The starting design was a helical minibinder of 90 residues, modelled against a DUF3630 family protein from Alteromonas. Its third and fourth helices, and the loop joining them, lay across the target's strands and adjoining loops.

Target sequence: MRSPCKPLDKRKLADRLVITGNKAVFTVPLPSDKHATTQFIEQFLQSTGTRLISSEWGADRFQAVLEQQSQRFYLHIEWLCEAMWLEYEHSTDDIENLVNTLTD

Starting design: SALERLLEAIRKLKEDPSPENSKELVREIRNFAEVVKKEKYSKEVRKSYKEQLKEGMKEVFMEHNIMPDEQLEEIVSEMKKVFKLLEQNQ

The predicted pose of the binder on its target:
Amino acid sequence: MRSPCKPLDKRKLADRLVITGNKAVFTVPLPSDKHATTQFIEQFLQSTGTRLISSEWGADRFQAVLEQQSQRFYLHIEWLCEAMWLEYEHSTDDIENLVNTLTD
Amino acid sequence: SALERLLEAIRKLKEDPSPENSKELVREIRNFAEVVKKEKYSKEVRKSYKEQLKEGMKEVFMEHNIMPDEQLEEIVSEMKKVFKLLEQNQ
């Protein structure tokens, strides 16, 4: 099998997110360490035109607060559960709206 | 069973992230770890247990993103030990 594609292409990003409730869950492998996570975030910011507000590392966890068009959202990585997902910080809009905006 | 008690403690924490439920979860994680050390589960059973625990914990994390870091740190630390035990080739 070939390695998963990197999330640098906006069209490929849309194919790698699945809407689950009020969250958009990535289907790609998680970054394997701190360096890979930093690279993934930088590529995500560049690919989507989003701005990094803050980030925090925890025990086996990473959280970034991102912003696009005055809407703030989280990007979460939880290595224990092998999950990476997006969700709004405060908005009650459908998460599909965020995904559509990021992939335009 | 020990798995069932652990899954119930996870469900209780999802419903109510109190210090009491957090301490109960840590106790049940430690209890389950001791069971896993003693039992010789098949590879398929260990995979199944890990997946069930991952799903339960994912629900807690997604529901209660604002839990205090100290509580979460202990839970994560102990559950990582369980996952390592379930992954060991024994």

Helix 3 covered target C81, A83 and W85, the loop met target H76, and helix 4 rested on target A59, R61 and L80. Every statement about binding here traces back to a prediction, with structures and outcomes alike computed rather than measured. Changed positions always belong to the binder, and target residues are marked as such.

The first mutant changed N to L at position 65, E to F at 73, V to L at 76 and F to M at 83. N65 had touched target H76, E73 and V76 target A59, and F83 target L80. Computed binding went down sharply. No reliable bound arrangement emerged, so contacts could not explain the loss.

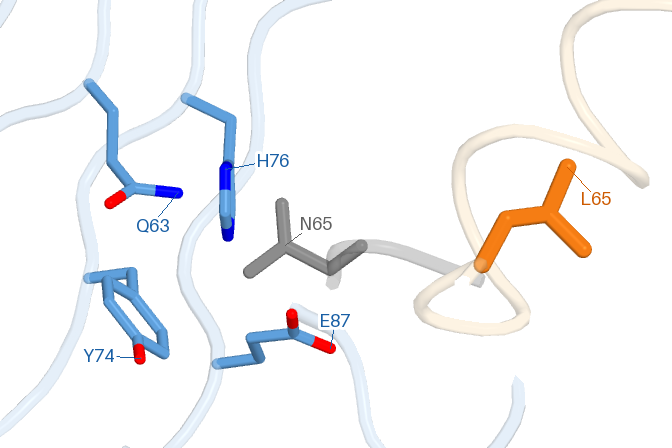
N to L at position 65 near target H76 and E87, with the old side chain gray, the new one orange and target residues blue. Each close-up shows one of several predicted models, with close polar atoms joined by dashes; the text goes by what most predictions agree on, which may be fewer bonds.

The second mutant changed N to S at position 65, beside target H76, and L to K at 72, where leucine had leaned on target R61. Predicted affinity rose greatly, and this became the working design. S65 kept its contact and added a hydrogen bond to target E87, while K72 formed a salt bridge with target E78. Pairing with these acids probably outweighed the cost of placing lysine near the positive target R61.

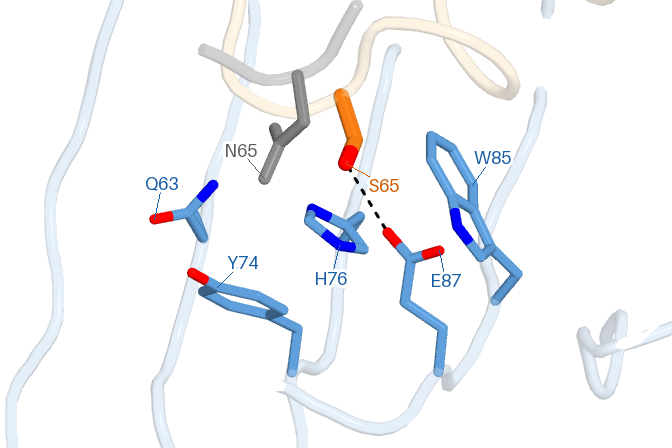
N to S at position 65, with target H76, W85 and E87.

Next came K to R at position 58, M to I at 62 and E to D at 73. K58 had lain against target C81 and A83, M62 against target K23 and W85, and E73 against target A59. The set was predicted to be helpful and was carried forward. R58 kept the same partners, D73 made a salt bridge with target R61, and I62 nestled among target V25, A83 and W85, with a backbone hydrogen bond to target K23. Branched isoleucine may suit that nonpolar patch, though its contribution was not isolated.

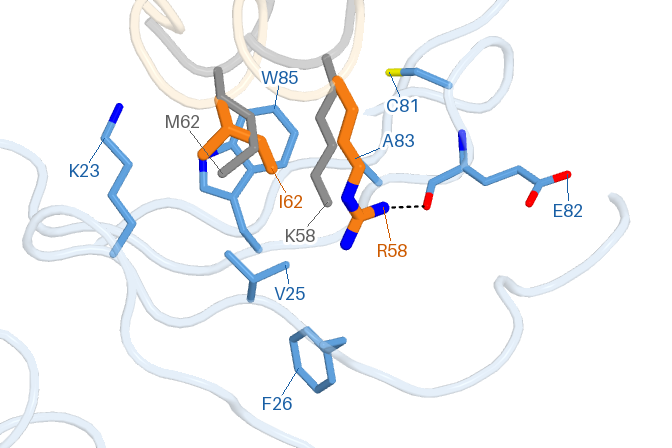
M to I at position 62 and K to R at 58, with target K23, V25, C81, A83 and W85.

The fourth mutant combined M to S at position 57, F to M at 61 and M to W at 79. M57 had grazed target C81, F61 had rested on target E78, and M79 on target L80. These changes were predicted to destabilize the complex severely and were dropped. Each new residue kept its predecessor's partner, but R58 lost target A83 and I62 lost target V25, suggesting that the altered side-chain sizes shifted helix 3.

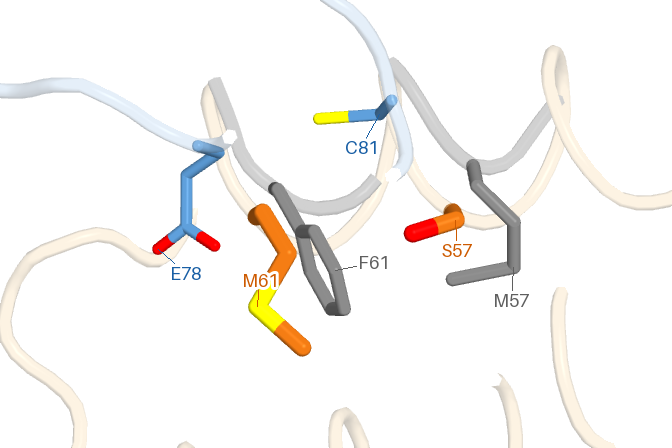
F to M at position 61 and M to S at 57, with target E78 and C81.

The fifth mutant changed K to A at position 14, S to P at 65, I to F at 66 and V to T at 76. K14 and I66 had lacked steady contacts, S65 had hydrogen-bonded to target K23 and E87 and touched target W85, and V76 had met target D60 and L80. Computed binding went up, and all four changes entered the working design. P65 sat against target H76 and W85, F66 reached target Y74 and H76, and T76 added a hydrogen bond to target R61. Covering aromatic side chains with two rings may have repaid the loop's lost hydrogen bonds. A14, in helix 1, still had no steady partner.

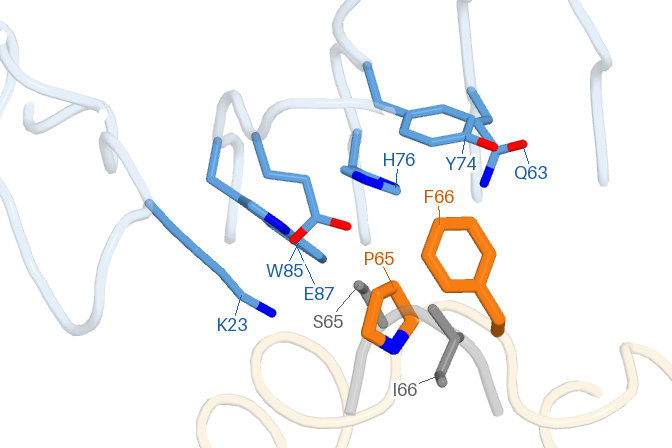
S to P at position 65 and I to F at 66, with target Y74, H76 and W85.

The sixth mutant carried R to N at position 58, F to V at 66 and F to H at 83. R58 had hydrogen-bonded to the backbone of target C81 and E82, F66 had covered target Y74 and H76, and F83 target L80. Predicted affinity fell steeply, and the working design stood. The mutant could not be placed with confidence, but asparagine and valine plausibly lacked the reach of the residues they replaced.

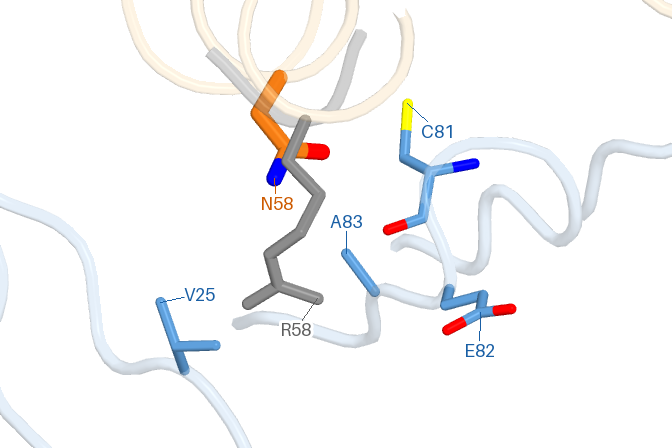
R to N at position 58, with target C81, E82 and A83.

Another mutant changed I to A at position 62, E to L at 63, F to W at 66 and F to L at 83. I62 had occupied the patch around target V25, E63 had brushed target K23, and the phenylalanines had met target Y74, H76 and L80. The combination was predicted to be very harmful and was discarded. Its placement was uncertain, though alanine would be expected to leave much of the nonpolar patch uncovered.

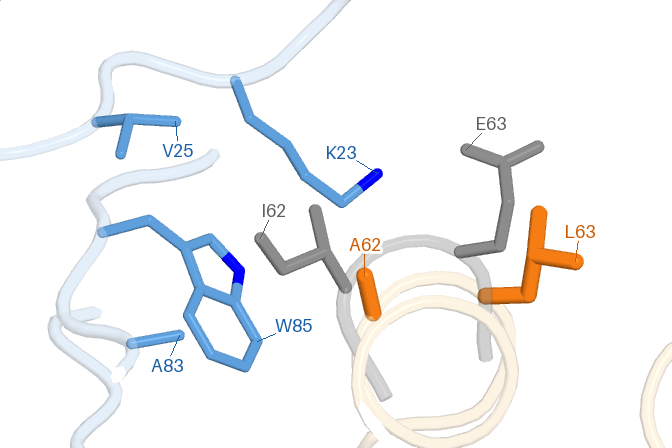
I to A at position 62 and E to L at 63, with target K23, V25, A83 and W85.

The eighth mutant changed I to M at position 62, P to W at 65, F to L at 66 and K to M at 72. The first three had covered the surface around target V25, Y74, H76 and W85, and K72 had paired with target E78. Computed binding went far down, so none was kept. W65 made broad contacts, including a hydrogen bond to target H76, but M62 missed target V25, L66 left the aromatic residues, and M72 could form no salt bridge. One large side chain apparently could not offset the losses around it.

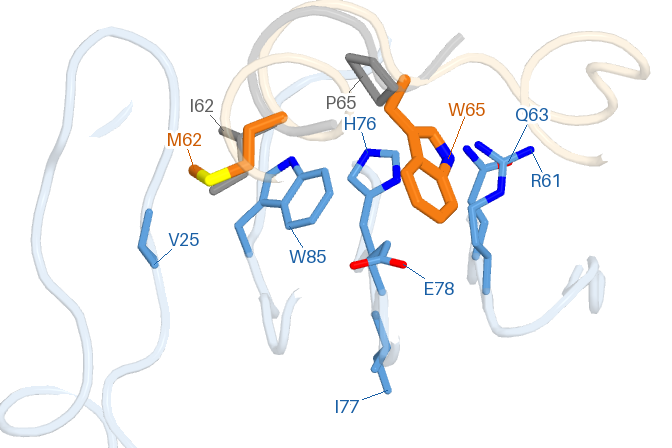
P to W at position 65 and I to M at 62, with target V25, R61, H76, E78 and W85.

Then came K to N at position 54, R to L at 58, E to D at 63 and P to T at 65. K54 had paired with target E82, R58 had held the adjacent target backbone, E63 had skimmed target K23, and P65 had met target H76 and W85. The set was predicted to destabilize the complex greatly and was left behind. No dependable structure resulted, but removing two positive side chains near target E82 may have loosened helix 3.

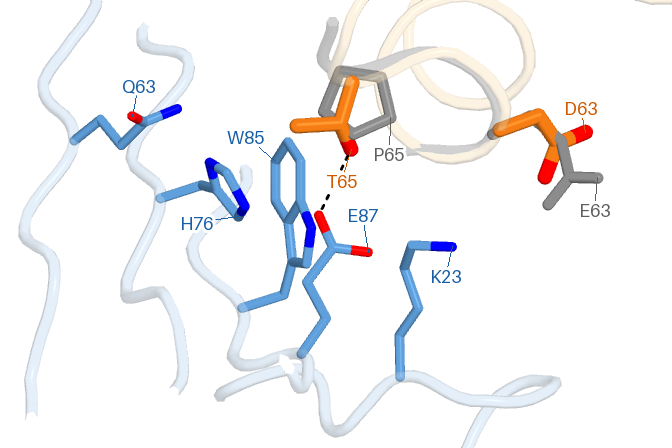
P to T at position 65 and E to D at 63, with target K23, H76 and W85.

The tenth mutant changed K to R at position 54, F to W at 66 and T to L at 76. K54 had bridged to target E82, F66 had lain on target Y74 and H76, and T76 had hydrogen-bonded to target R61. Predicted affinity fell far below that of the working design. The bound geometry was unresolved. All three replacements were bulkier and may have crowded the interface, and leucine had no hydroxyl to offer target R61.

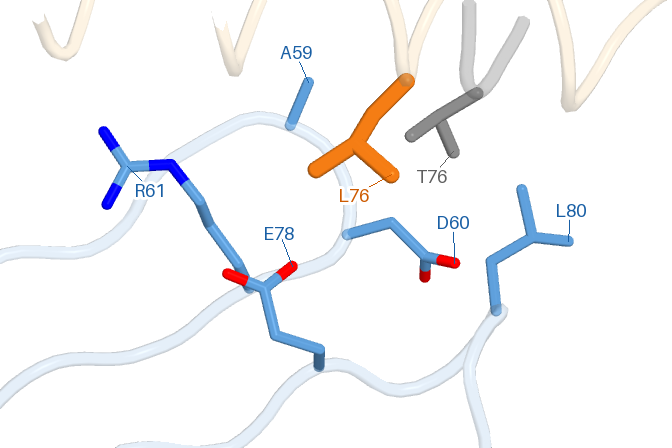
T to L at position 76, with target D60, R61 and L80.

The next mutant joined R to N at position 58 and F to W at 66 with K to T at 80. R58 had gripped the backbone of target C81 and E82, F66 had touched target Y74 and H76, and K80 had formed a salt bridge with target D60. Together they were predicted to be highly harmful and were not adopted. With no trustworthy model of the complex, weakened polar contacts to both target loops remained only a possible cause.

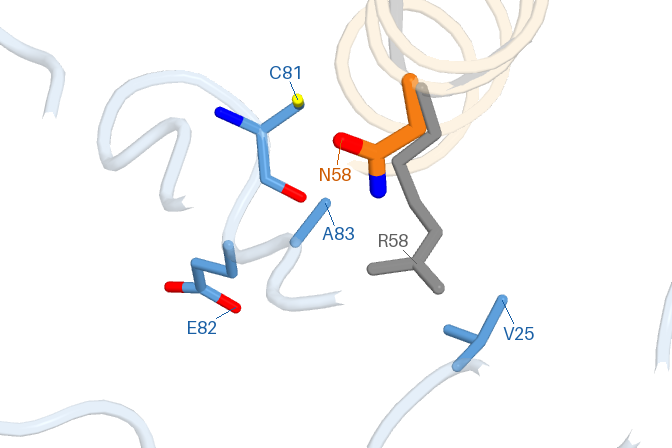
R to N at position 58, beside target V25, C81, E82 and A83.

The twelfth mutant changed F to N at position 61, I to V at 62 and K to N at 72. F61 had pressed on target E78 and C81, I62 on target V25, A83 and W85, and K72 had paired with target E78. Computed binding went down heavily, leaving the working design in place. New contacts could not be assigned, but three smaller side chains probably gave up both packing and a charge pair.

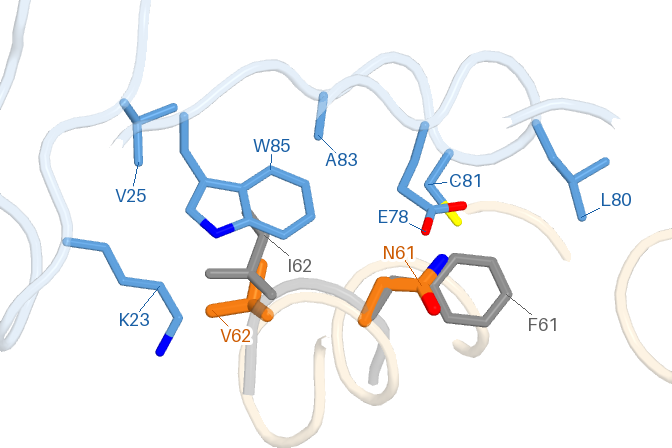
I to V at position 62 and F to N at 61, with target V25, E78, C81 and W85.

The thirteenth mutant carried P to I at position 65, D to Q at 69 and K to R at 72. P65 had touched target H76 and W85, D69 had sat near the similarly charged target E56, and K72 had bridged to target E78. Predicted affinity fell sharply, and the mutant was set aside. R72 kept the bridge and Q69 removed the like-charge pairing, but I65 met target H76 and E87 without target W85, and F66 lost target H76. Poorer loop packing may have outweighed any electrostatic relief.

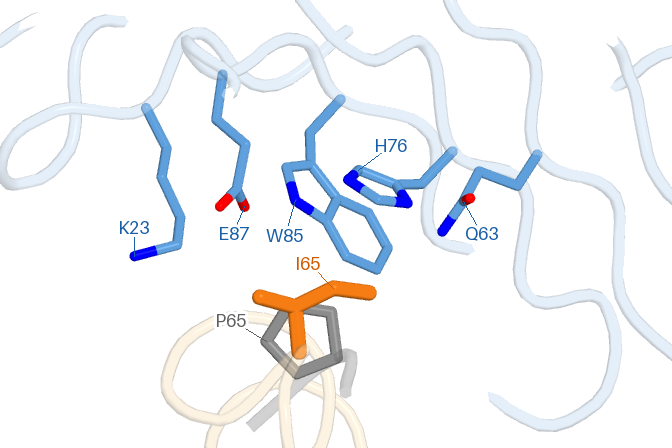
P to I at position 65, with target H76, W85 and E87.

A further mutant changed M to S at position 57, P to M at 65 and D to Q at 73. M57 had rested on target L80, P65 on target H76 and W85, and D73 had paired with target R61. These were predicted to destabilize the complex strongly and were not kept. No convincing placement was found. Losing proline's constraint on the loop, the salt bridge or methionine's packing could each have contributed.

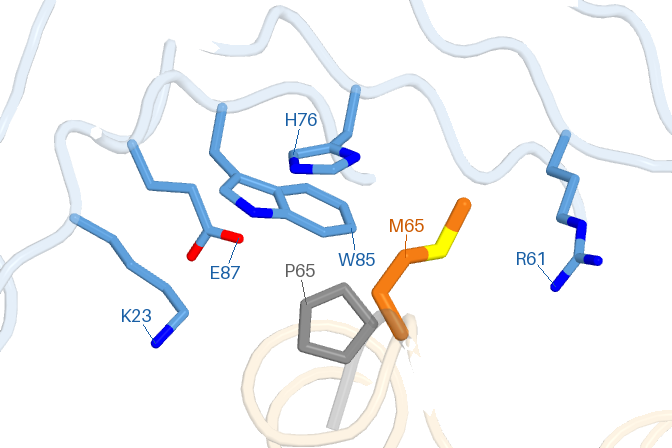
P to M at position 65, with target H76, W85 and E87.

The fifteenth mutant changed M to Q at position 57, F to L at 61, I to L at 62 and P to I at 65. The old residues had formed a strip running from target L80 and C81 to target W85 and H76. The set was predicted to be very harmful and was dropped. Its contacts were uncertain, but three of the changes preserved nonpolar character, hinting that shape mattered as well.

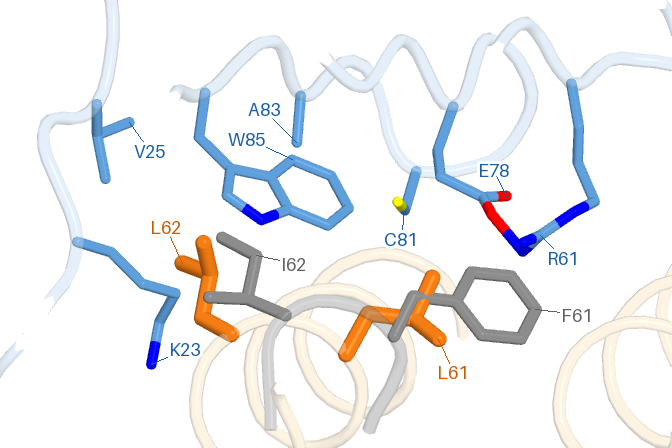
I to L at position 62 and F to L at 61, with target V25, E78, C81 and W85.

In helix 4, a mutant changed D to N at position 69, K to M at 72, K to E at 80 and F to H at 83. D69 had been near target E56, the lysines had paired with target E78 and D60, and F83 had touched target L80. Computed binding went down steeply, and the working design was retained. There was no reliable structure to inspect, but neither salt bridge could have survived, and E80 may have repelled target D60.

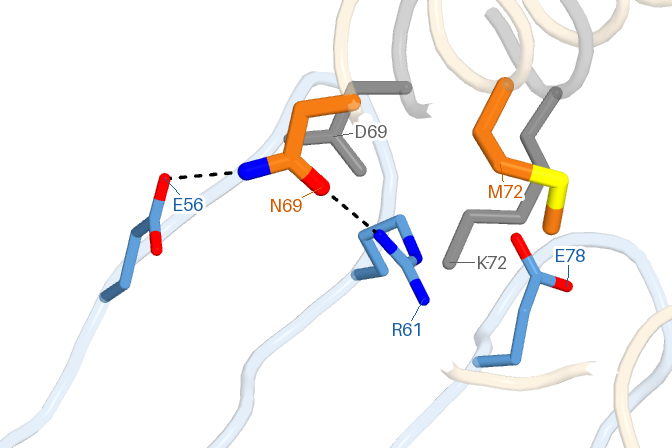
K to M at position 72 and D to N at 69, with target E56, R61 and E78.

The seventeenth mutant changed K to M at position 54 and D to F at 73, whose side chains had formed salt bridges with target E82 and R61, respectively. Predicted affinity fell greatly, and neither change was kept. M54 lay against target C81 and E82, F73 only grazed target A59, and T76 lost its hydrogen bond to target R61. Nonpolar contact seemed a poor substitute for charge pairing, even though D69 gained a bridge to target R61.

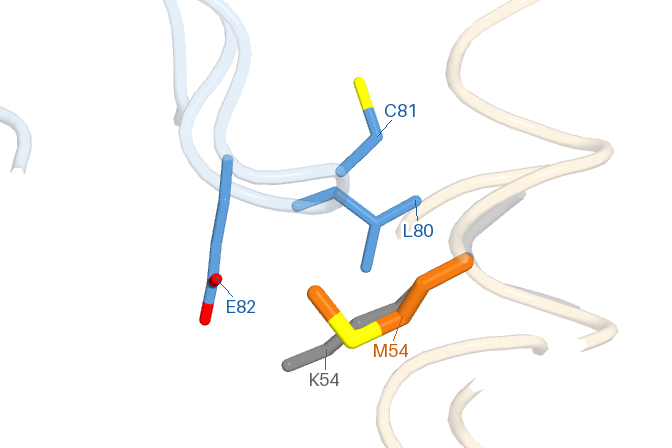
K to M at position 54, with target L80, C81 and E82.

The eighteenth mutant changed K to V at position 54, F to S at 61, I to Q at 62 and F to L at 83. K54 had paired with target E82, F61 had covered target E78 and C81, I62 the patch around target V25, and F83 target L80. The combination was predicted to be severely harmful and was discarded. Its binding mode stayed unclear, though polar residues at 61 and 62 probably matched the nonpolar surface poorly.

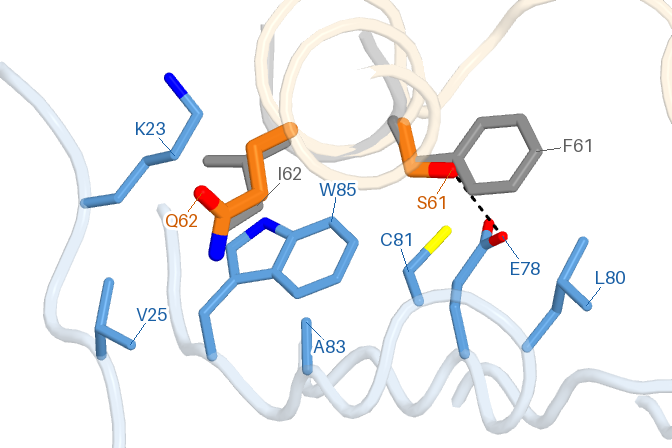
I to Q at position 62 and F to S at 61, with target V25, C81, A83 and W85.

The best design overall was the fifth mutant, with predicted affinity far above that of the start. It differed from the starting design by A14, R58, I62, P65, F66, K72, D73 and T76.

Final design: SALERLLEAIRKLAEDPSPENSKELVREIRNFAEVVKKEKYSKEVRKSYKEQLKEGMREVFIEHPFMPDEQKDEITSEMKKVFKLLEQNQ

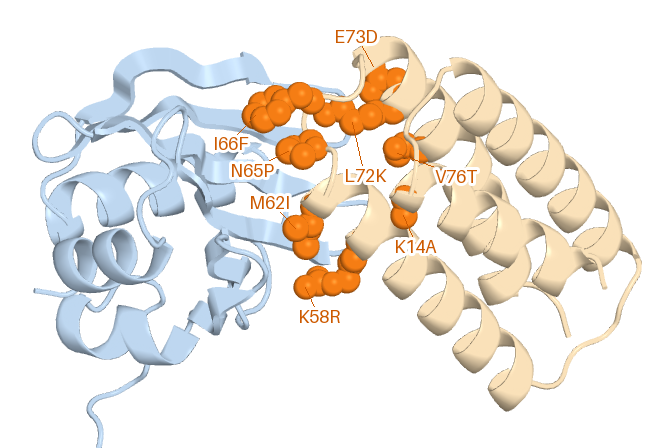
The final complex, with the target pale blue, the binder pale orange and side chains that differ from the start as orange spheres.

The predictions favored a closely fitted nonpolar center: branched I62 on target V25, A83 and W85, compact P65 and aromatic F66 over target Y74, H76 and W85, and M57, F61, M79 and F83 around target L80 and C81. Around it they favored positive side chains at 54, 72 and 80 for target E82, E78 and D60, a long hydrogen-bond donor at 58 for the target backbone, and an acid at 73 with a hydroxyl at 76 for target R61.

Because changes came in groups, these preferences for single positions remained inferences. The predictions disfavored combinations that removed the salt bridges to the target, shrank the side chains at 61 and 62 or made them polar, or replaced the loop's proline and phenylalanine, even with other nonpolar residues.